# Designing a minibinder for a putative gamma-glutamylcyclotransferase

The target is a putative gamma-glutamylcyclotransferase from Moorella.

Target sequence: MLKQEKIPIFVYGTLMSIHSNRMRSLGGDGPYLGVLHGYAIYQVAYDFPGIVPEPGGKVMGEVFYIPQQAFASLDRYEGVPDLYRREEAEVEMARGGTVRAQVYVWNGGPEGRKIPFSEQPWRPKV

Starting binder: MTIEEKDKKAEEYFKELKKENPEEFERQKKLGYLKLKAFLIQHGYEDEIPKGITDESFLELAKFFIENQEDPEKNLERLLNIAKAMQ

A model of the two together, with the target as the first chain:
């Protein structure tokens, strides 16, 4: 590879800028506010959420642009494949247009309380 | 909210969860174990992965992640001690 490119990732939980410095620590540019369509967000555990595919669903979150090399360590941090899988999805950007971004999707299915859009963005219980 | 208040809220939550929904309690214990395993592998401590998790050690693990939410890697010594206590 002759160039280092930054790849868009959509974060909606503990990695959001108000909860974590990890995206910035990975060299990320952002945050850029956006909405992920076709997924619903659930409080899958006491201290973190997960999303699953759901027609008509909406997830409020942030897009960052991080170096491609960061995804290997981030996948390990997110417990891929036991906890999450990473896939691409279309994100509607608050500033307009769409971005095809990487997203961590919960492998356990719809577990825990579904978080309605009116209560988003996700916040920890404590 | 102070660390002590966060710890107390988590303790109360899991105590009630175990009483009212033991299947969900066991599911969250398994998630805690998997999260611990991932962190140990990531940092080269595969030999320290415990064989299982108890209710008491799960509570300590849950409090660890709540207290160290932003950067749990900075307190890996405590995480290793929790894993060792799981035997």
């Amino acid at each position: 590879m002759l160039k280092q490119e930054k790849i868009p990732i959509f974060v909606y939980g503990t990695l959001m800028s108000i909860h974590s410095n990890r995206m910035r620590s990975l060299g990320g540019d952002g945050p850029y506010l956006g909405v992920l369509h076709g997924y619903a967000i659930y409080q899958v555990a006491y201290d973190f959420p997960g999303i699953v595919p759901e027609p008509g669903g909406k997830v409020m979150g942030e897009v960052f642009y991080i170096p491609q090399q960061a995804f290997a360590s981030l996948d390990r941090y997110e417990g891929v494949p036991d906890l999450y899988r990473r896939e691409e999805a279309e994100v509607e950007m608050a500033r307009g247009g769409t971005v095809r971004a990487q997203v961590y999707v919960w492998n356990g299915g719809p577990e825990g309380r579904k978080i309605p859009f009116s209560e988003q963005p996700w916040r920890p219980k404590v | 909210m102070t660390i002590e208040e966060k710890d107390k809220k988590a303790e109360e939550y899991f105590k009630e969860l175990k009483k009212e929904n033991p299947e969900e309690f066991e599911r969250q214990k398994k998630l805690g174990y998997l999260k611990l395993k991932a962190f140990l592998i990531q940092h080269g401590y595969e030999d320290e992965i415990p064989k299982g998790i108890t209710d008491e050690s799960f509570l300590e693990l849950a409090k660890f992640f709540i207290e160290n939410q932003e950067d749990p890697e900075k307190n890996l010594e405590r995480l290793l001690n929790i894993a060792k206590a799981m035997q």

All structures and binding changes described here are computed predictions, not laboratory observations.

## Around target Y46, V126 and H19

Q: Do A62I and E70G leave the target more firmly bound than the starting binder does?

A: Yes, the predicted hold is firmer, and this variant becomes the parent sequence, the base for further mutations. Binder I62 just reaches target Y46 and D47, where alanine makes no lasting contact, and binder I66 gains target V126. Binder position 70 only grazes target H19 and S20, before and after. Either mutation could be responsible.

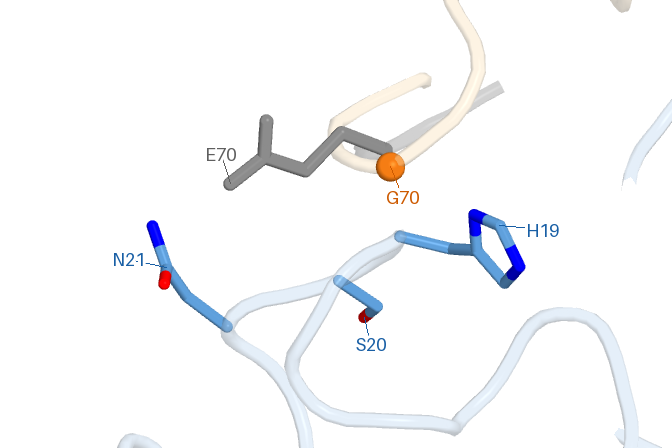
E70G beside target H19, S20 and N21, with the old side chain gray, the new one orange and target residues blue. The close-ups each come from a single predicted structure, whose polar contacts are dashed; the description keeps to bonds found in a majority of the models.

Q: Are M1W, F14W and I66K an upgrade over the parent sequence?

A: No, they are a large predicted downgrade. The original side chains rest against target V126, Y46 or both, while the variant cannot be placed reliably. Added bulk and charge may disrupt this nonpolar patch.

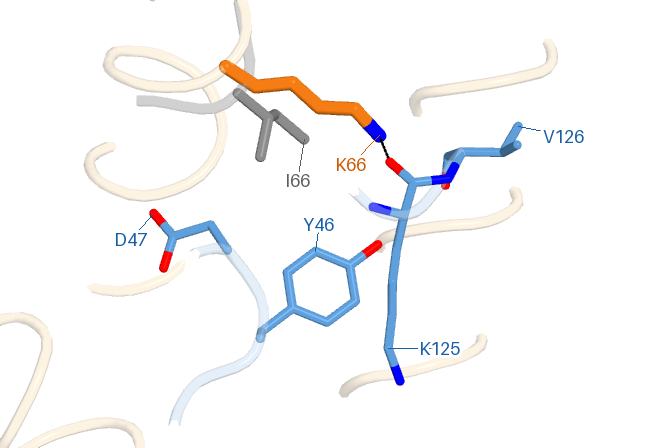
I66K with target Y46, D47, K125 and V126.

Q: Would a variant with K9E and Y13F bind better or worse?

A: Worse, by prediction. Binder position 9 trades target V126 for a salt bridge with target K125, and binder I66 also loses V126. Binder F13 still meets target Y46 without its hydroxyl. The new charge pair may not repay the lost packing.

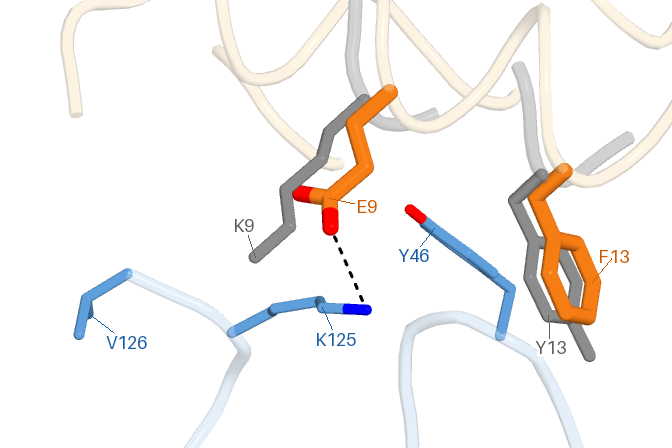
K9E and Y13F with target Y46, K125 and V126.

## Target R22 and the helix bearing Y77

Q: Will the target be bound less tightly after Q42E, Q69K and G70E?

A: Yes, far less tightly in the model. Binder E42 adds a salt bridge to target R22, but K69 gives up target P124 and E70 finds no stable partner. Binder K35 loses its salt bridge to target D47, and packing around target V126 thins, which may outweigh the gain.

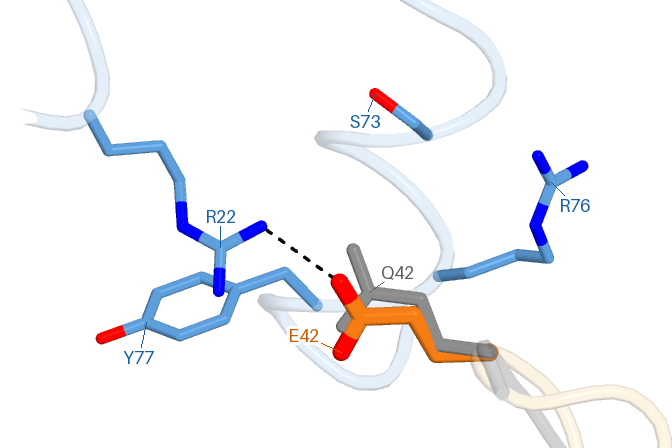
Q42E with target R22, S73, R76 and Y77.

Q: Do G32S, F39L and E73D give a firmer hold on the target?

A: Yes, the computed hold is firmer, making this the new parent sequence. Binder L39 keeps target Y77, D73 keeps the salt bridge to target R22, and position 32 still has no lasting contact. The gains lie elsewhere: binder I62 settles against target D47, D71 hydrogen-bonds to target S20, and P72 meets target Y77. Smaller side chains at 39 and 73 may let the binder's loop sit closer.

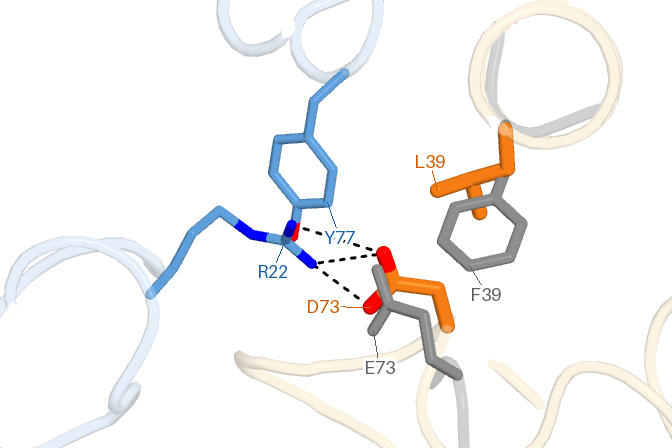
E73D and F39L with target R22 and Y77.

## Target A45 to F48, and the D82 loop

Q: Is Q28Y with I66W an upgrade for binding?

A: No, it is a steep predicted downgrade. Binder Y28 lies against target A45 and Y46 but lacks glutamine's hydrogen bond to the Y46 backbone. Binder W66 loses isoleucine's contacts with target Y46 and V126, perhaps because its rings do not fit.

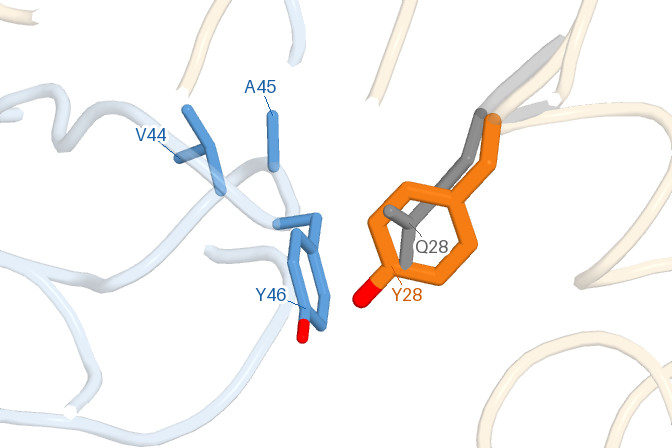
Q28Y with target V44, A45 and Y46.

Q: Would the variant with A10E and A38K bind the target better or worse than the parent sequence?

A: Much worse, according to the model. Binder K38 forms a salt bridge with target D82, which alanine cannot do, but binder L34 loses D82 and Q42 loses target R76. Binder position 10 stays against target Y46, where burying a new charge could be costly.

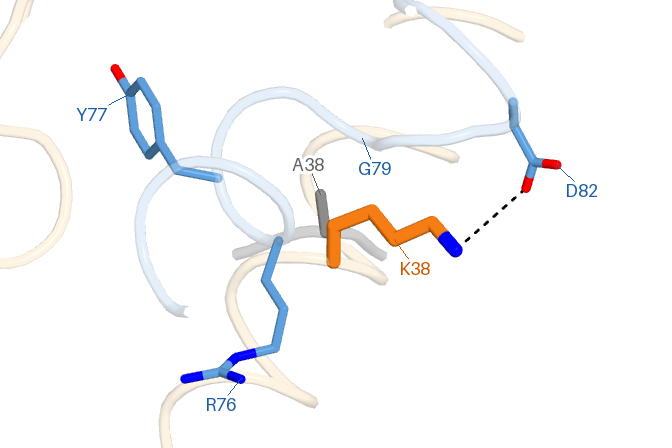
A38K with target R76, Y77, G79 and D82.

Q: Will K35Y and F65V loosen the binder's grip?

A: Yes, the predicted grip is far looser. Binder K35 pairs with target D47 and lies against F48, whereas tyrosine merely brushes target Y77 and L83. Binder position 65 only skims D47 either way. The lost charge pair is a plausible cause, though binder L31, L39 and I62 also lose contacts.

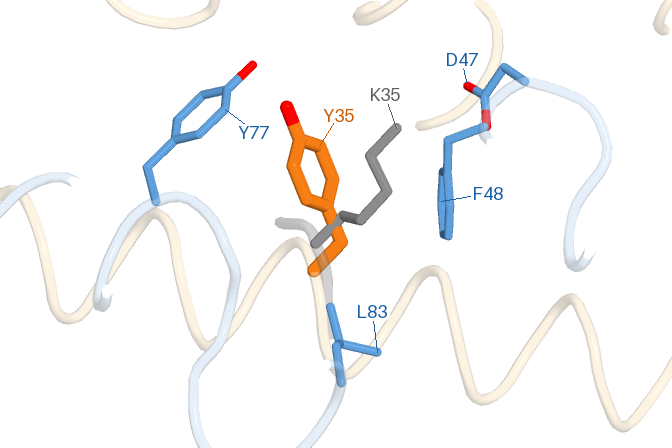
K35Y with target D47, F48, Y77 and L83.

Q: Is the target held more firmly with K37H and I66V?

A: No, about as firmly in the prediction, so the parent sequence stays. Binder position 37 gives up only a glancing contact with target D82. Valine, branched near the backbone like isoleucine, preserves packing against target Y46 and V126.

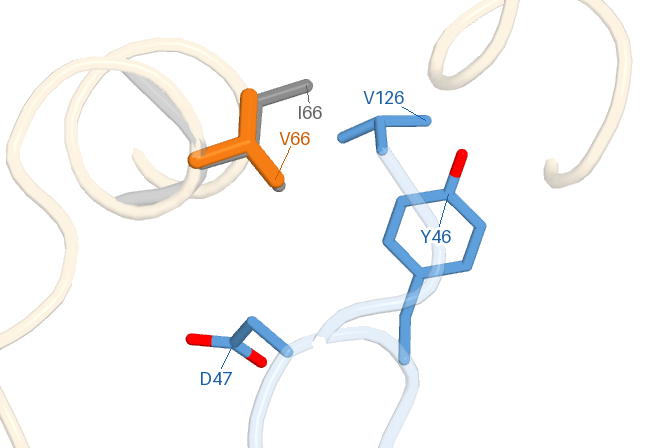
I66V with target Y46, D47 and V126.

Q: Do M1I and I66L amount to an upgrade?

A: No, they are a computed downgrade. Binder position 1 retains target V126, but L66 keeps only target Y46. Binder K9 also loses V126, and I62 loses target Y46 and D47. Leucine's different branching may unsettle its neighbors.

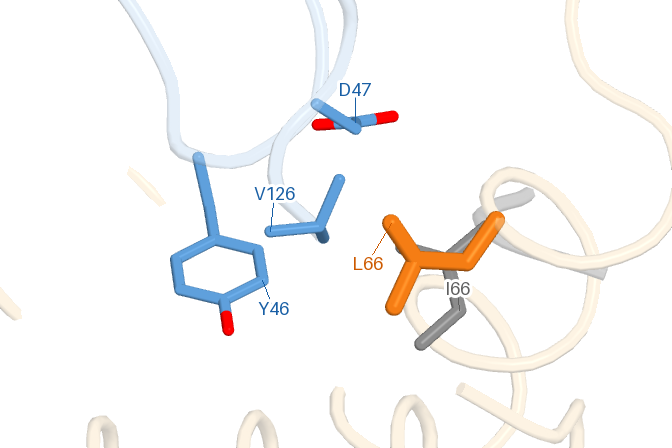
I66L with target Y46, D47 and V126.

Q: Would the variant carrying Q28E, G70E and L80F bind better or worse?

A: Far worse, the model predicts, and the binder shifts position. Binder E28 keeps the hydrogen bond to the target Y46 backbone, but E70 loses glycine's backbone hydrogen bonds to target S20 and Y77. Binder K35 swaps target D47 for E78, while position 80 stays off the interface. With so much movement, no single cause stands out.

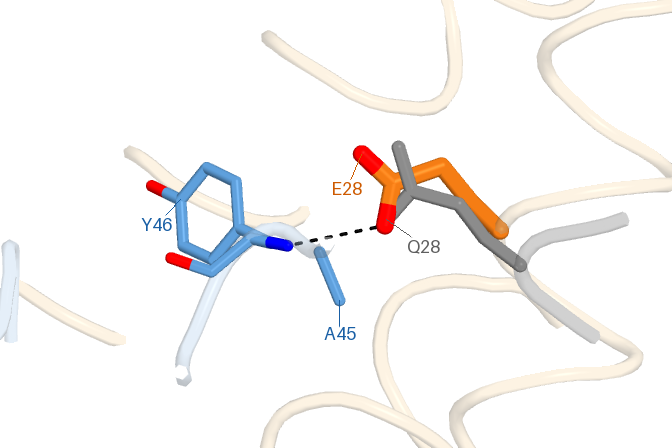
Q28E with target A45 and Y46.

Q: Will binding be less tight after L31Y and D73N?

A: Yes, it is expected to be less tight. Binder Y31 keeps target W106 and hydrogen-bonds to E111 but loses F48, while binder R27 loses its hydrogen bond to target V44 and its packing against E111. Neutral asparagine at binder position 73 cannot sustain the salt bridge to target R22.

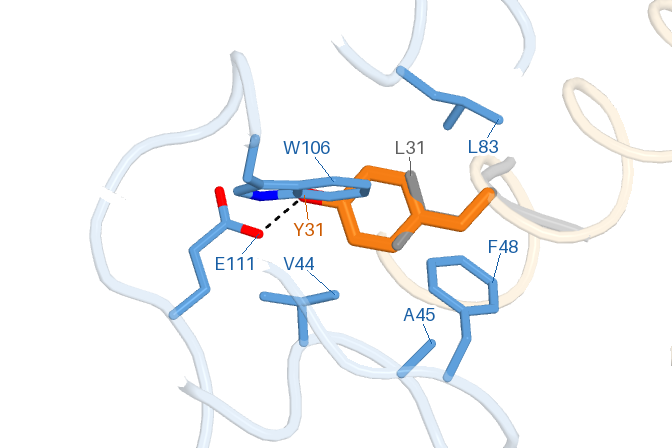
L31Y with target V44, A45, F48, L83, W106 and E111.

Q: Do F14M and L34A leave the target more firmly bound?

A: No, less firmly in the model. Binder A34 keeps target L83 but no longer reaches D82. Binder M14 still touches target Y46, now without an aromatic ring, and binder I62 loses target Y46 and D47. Poorer packing around Y46 may explain the decline.

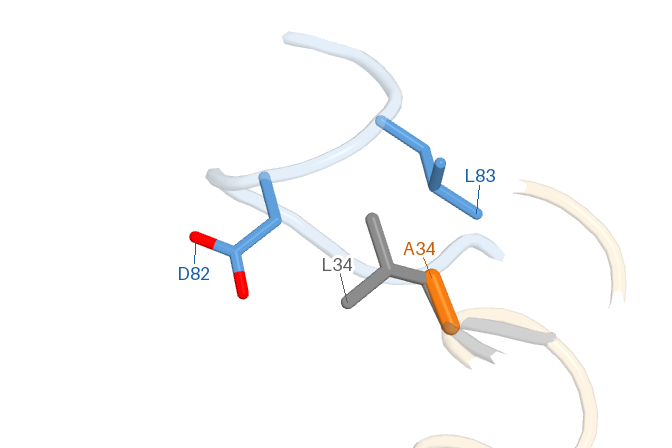
L34A with target D82 and L83.

## Target S73 to Y77

Q: Are Q42F and Q69I an upgrade over the parent sequence?

A: Yes, they are a predicted upgrade, and both enter the parent sequence. Binder F42 gives up a hydrogen bond to the target S73 backbone and lays its ring against target S73, R76 and Y77. Binder I69 keeps target P124 and adds H19 and D47, and binder F65 also closes on D47. Broader packing here seems to outweigh contacts lost with target A45, F48 and V126.

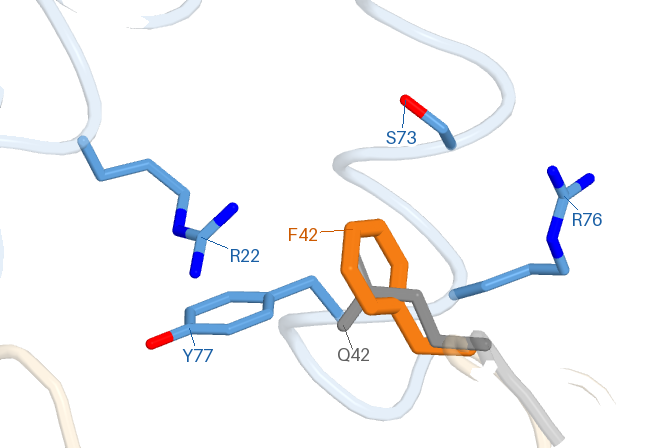
Q42F with target R22, S73, R76 and Y77.

Q: Would a variant with A38L, F42I and F65I bind better or worse?

A: Far worse by prediction, with no dependable bound arrangement. In the parent sequence, binder A38 skims target R76, Y77 and G79, F42 covers the neighboring helix surface, and F65 meets target D47. Crowding or the loss of the rings could matter, but there are no reliable new contacts to check.

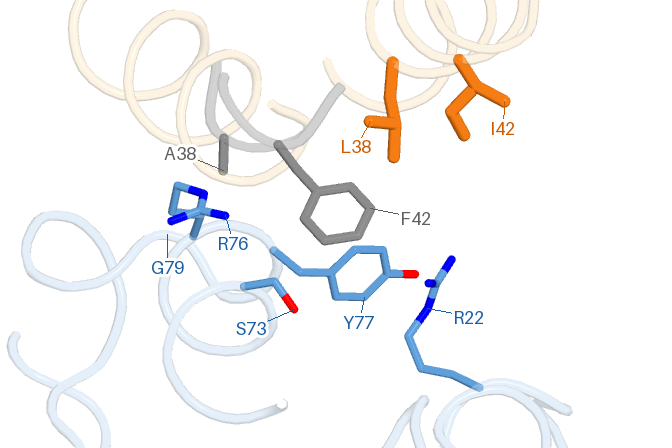
F42I and A38L, laid onto the parent sequence's pose, with target R22, S73, R76, Y77 and G79.

## The target Y46 and S20 loops

Q: Will the target be held less tightly with F14Y and I66L?

A: Yes, the computed hold is less tight. Both binder positions keep target Y46, and L66 even adds target D47, so the contacts do not explain the loss.

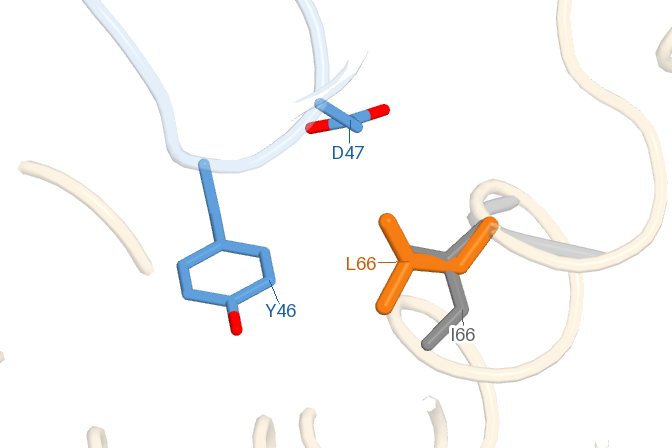
I66L with target Y46 and D47.

Q: Do G70E and D71E leave the target bound any more firmly?

A: No, predicted binding is about as firm, and the parent sequence stays. Both binder positions lose their hydrogen bonds to target S20, while E70 now leans on target H19. Those bonds appear dispensable here, which cautions against blaming G70E alone for earlier losses.

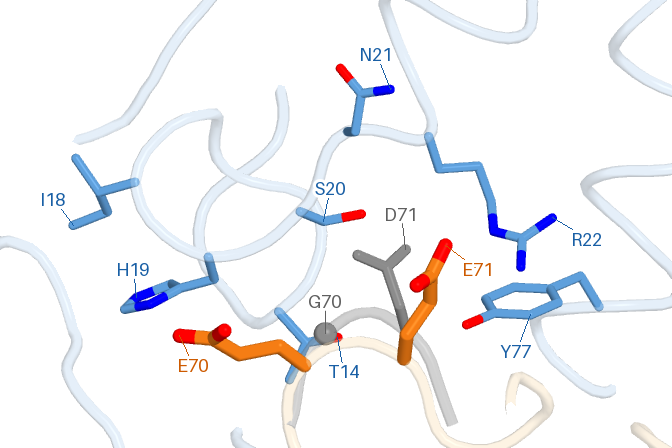
G70E and D71E with target T14, I18, H19, S20, N21, R22 and Y77.

Q: Is L34A with I66V an upgrade?

A: No, it is a sideways move in the model and is not kept. Binder A34 again loses target D82, while V66 keeps target Y46 and picks up V126. Either valine compensates, or F14M drives much of the earlier decline seen with L34A.

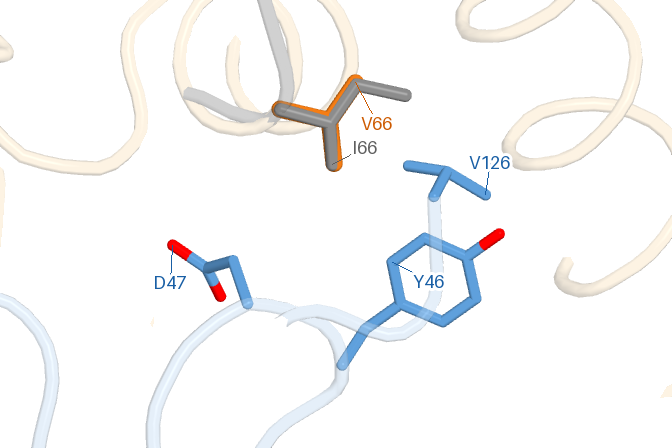
I66V with target Y46, D47 and V126.

Q: Would a variant with A10W, F42W and G70Y bind better or worse?

A: Much worse, by prediction. Binder W10 adds target V126, W42 adds hydrogen bonds to target S73, and Y70 exchanges target S20 for H19 and P124. However, binder Y13 loses target Y46, and I62 and F65 lose target D47. The large rings may win their contacts by displacing established ones.

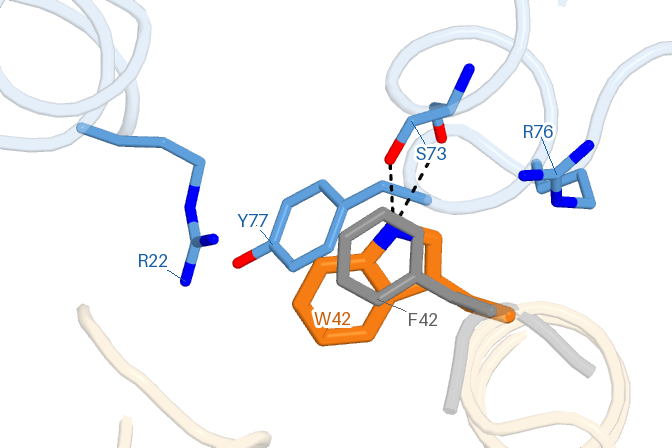
F42W with target R22, S73, R76 and Y77.

## The whole interface

The best design is the variant that adds Q42F and Q69I to A62I, E70G, G32S, F39L and E73D. It is predicted to bind far better than the starting binder, with a confidently modelled interface.

Final binder: MTIEEKDKKAEEYFKELKKENPEEFERQKKLSYLKLKALLIFHGYEDEIPKGITDESFLELIKFFIENIGDPDKNLERLLNIAKAMQ

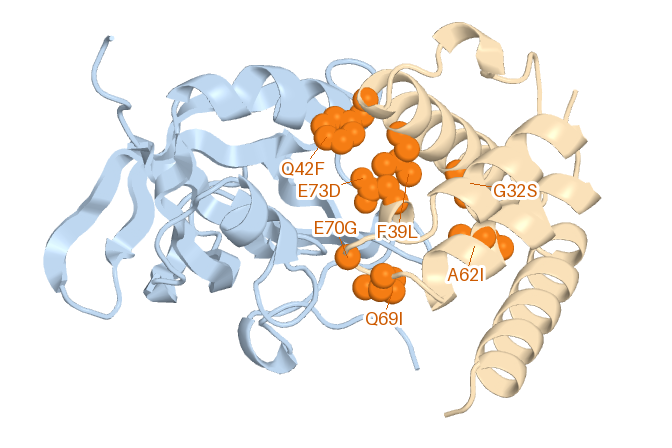
The final complex, with the target pale blue, the binder pale orange and side chains that differ from the start as orange spheres.

The predictions favor a snug, largely nonpolar cradle for target Y46, made of binder A10, Y13, F14, I62 and isoleucine or valine at 66, with binder Q28 hydrogen-bonding to its backbone. They also favor binder L31 against target W106, L39 and F42 against target Y77, and I69 among target H19, D47 and P124. Complementary charges complete the interface: binder K35 with target D47, binder R27 with target E111, and an acidic binder residue at 73 with target R22.

Because the mutations come in groups, these preferences remain inferences. The predictions favor avoiding charge or large rings at binder positions 10 and 66, leucine at 66, longer side chains at 38, and tyrosine at 28, 31 or 35. They also favor preserving the existing fit over adding a salt bridge or ring that disturbs it.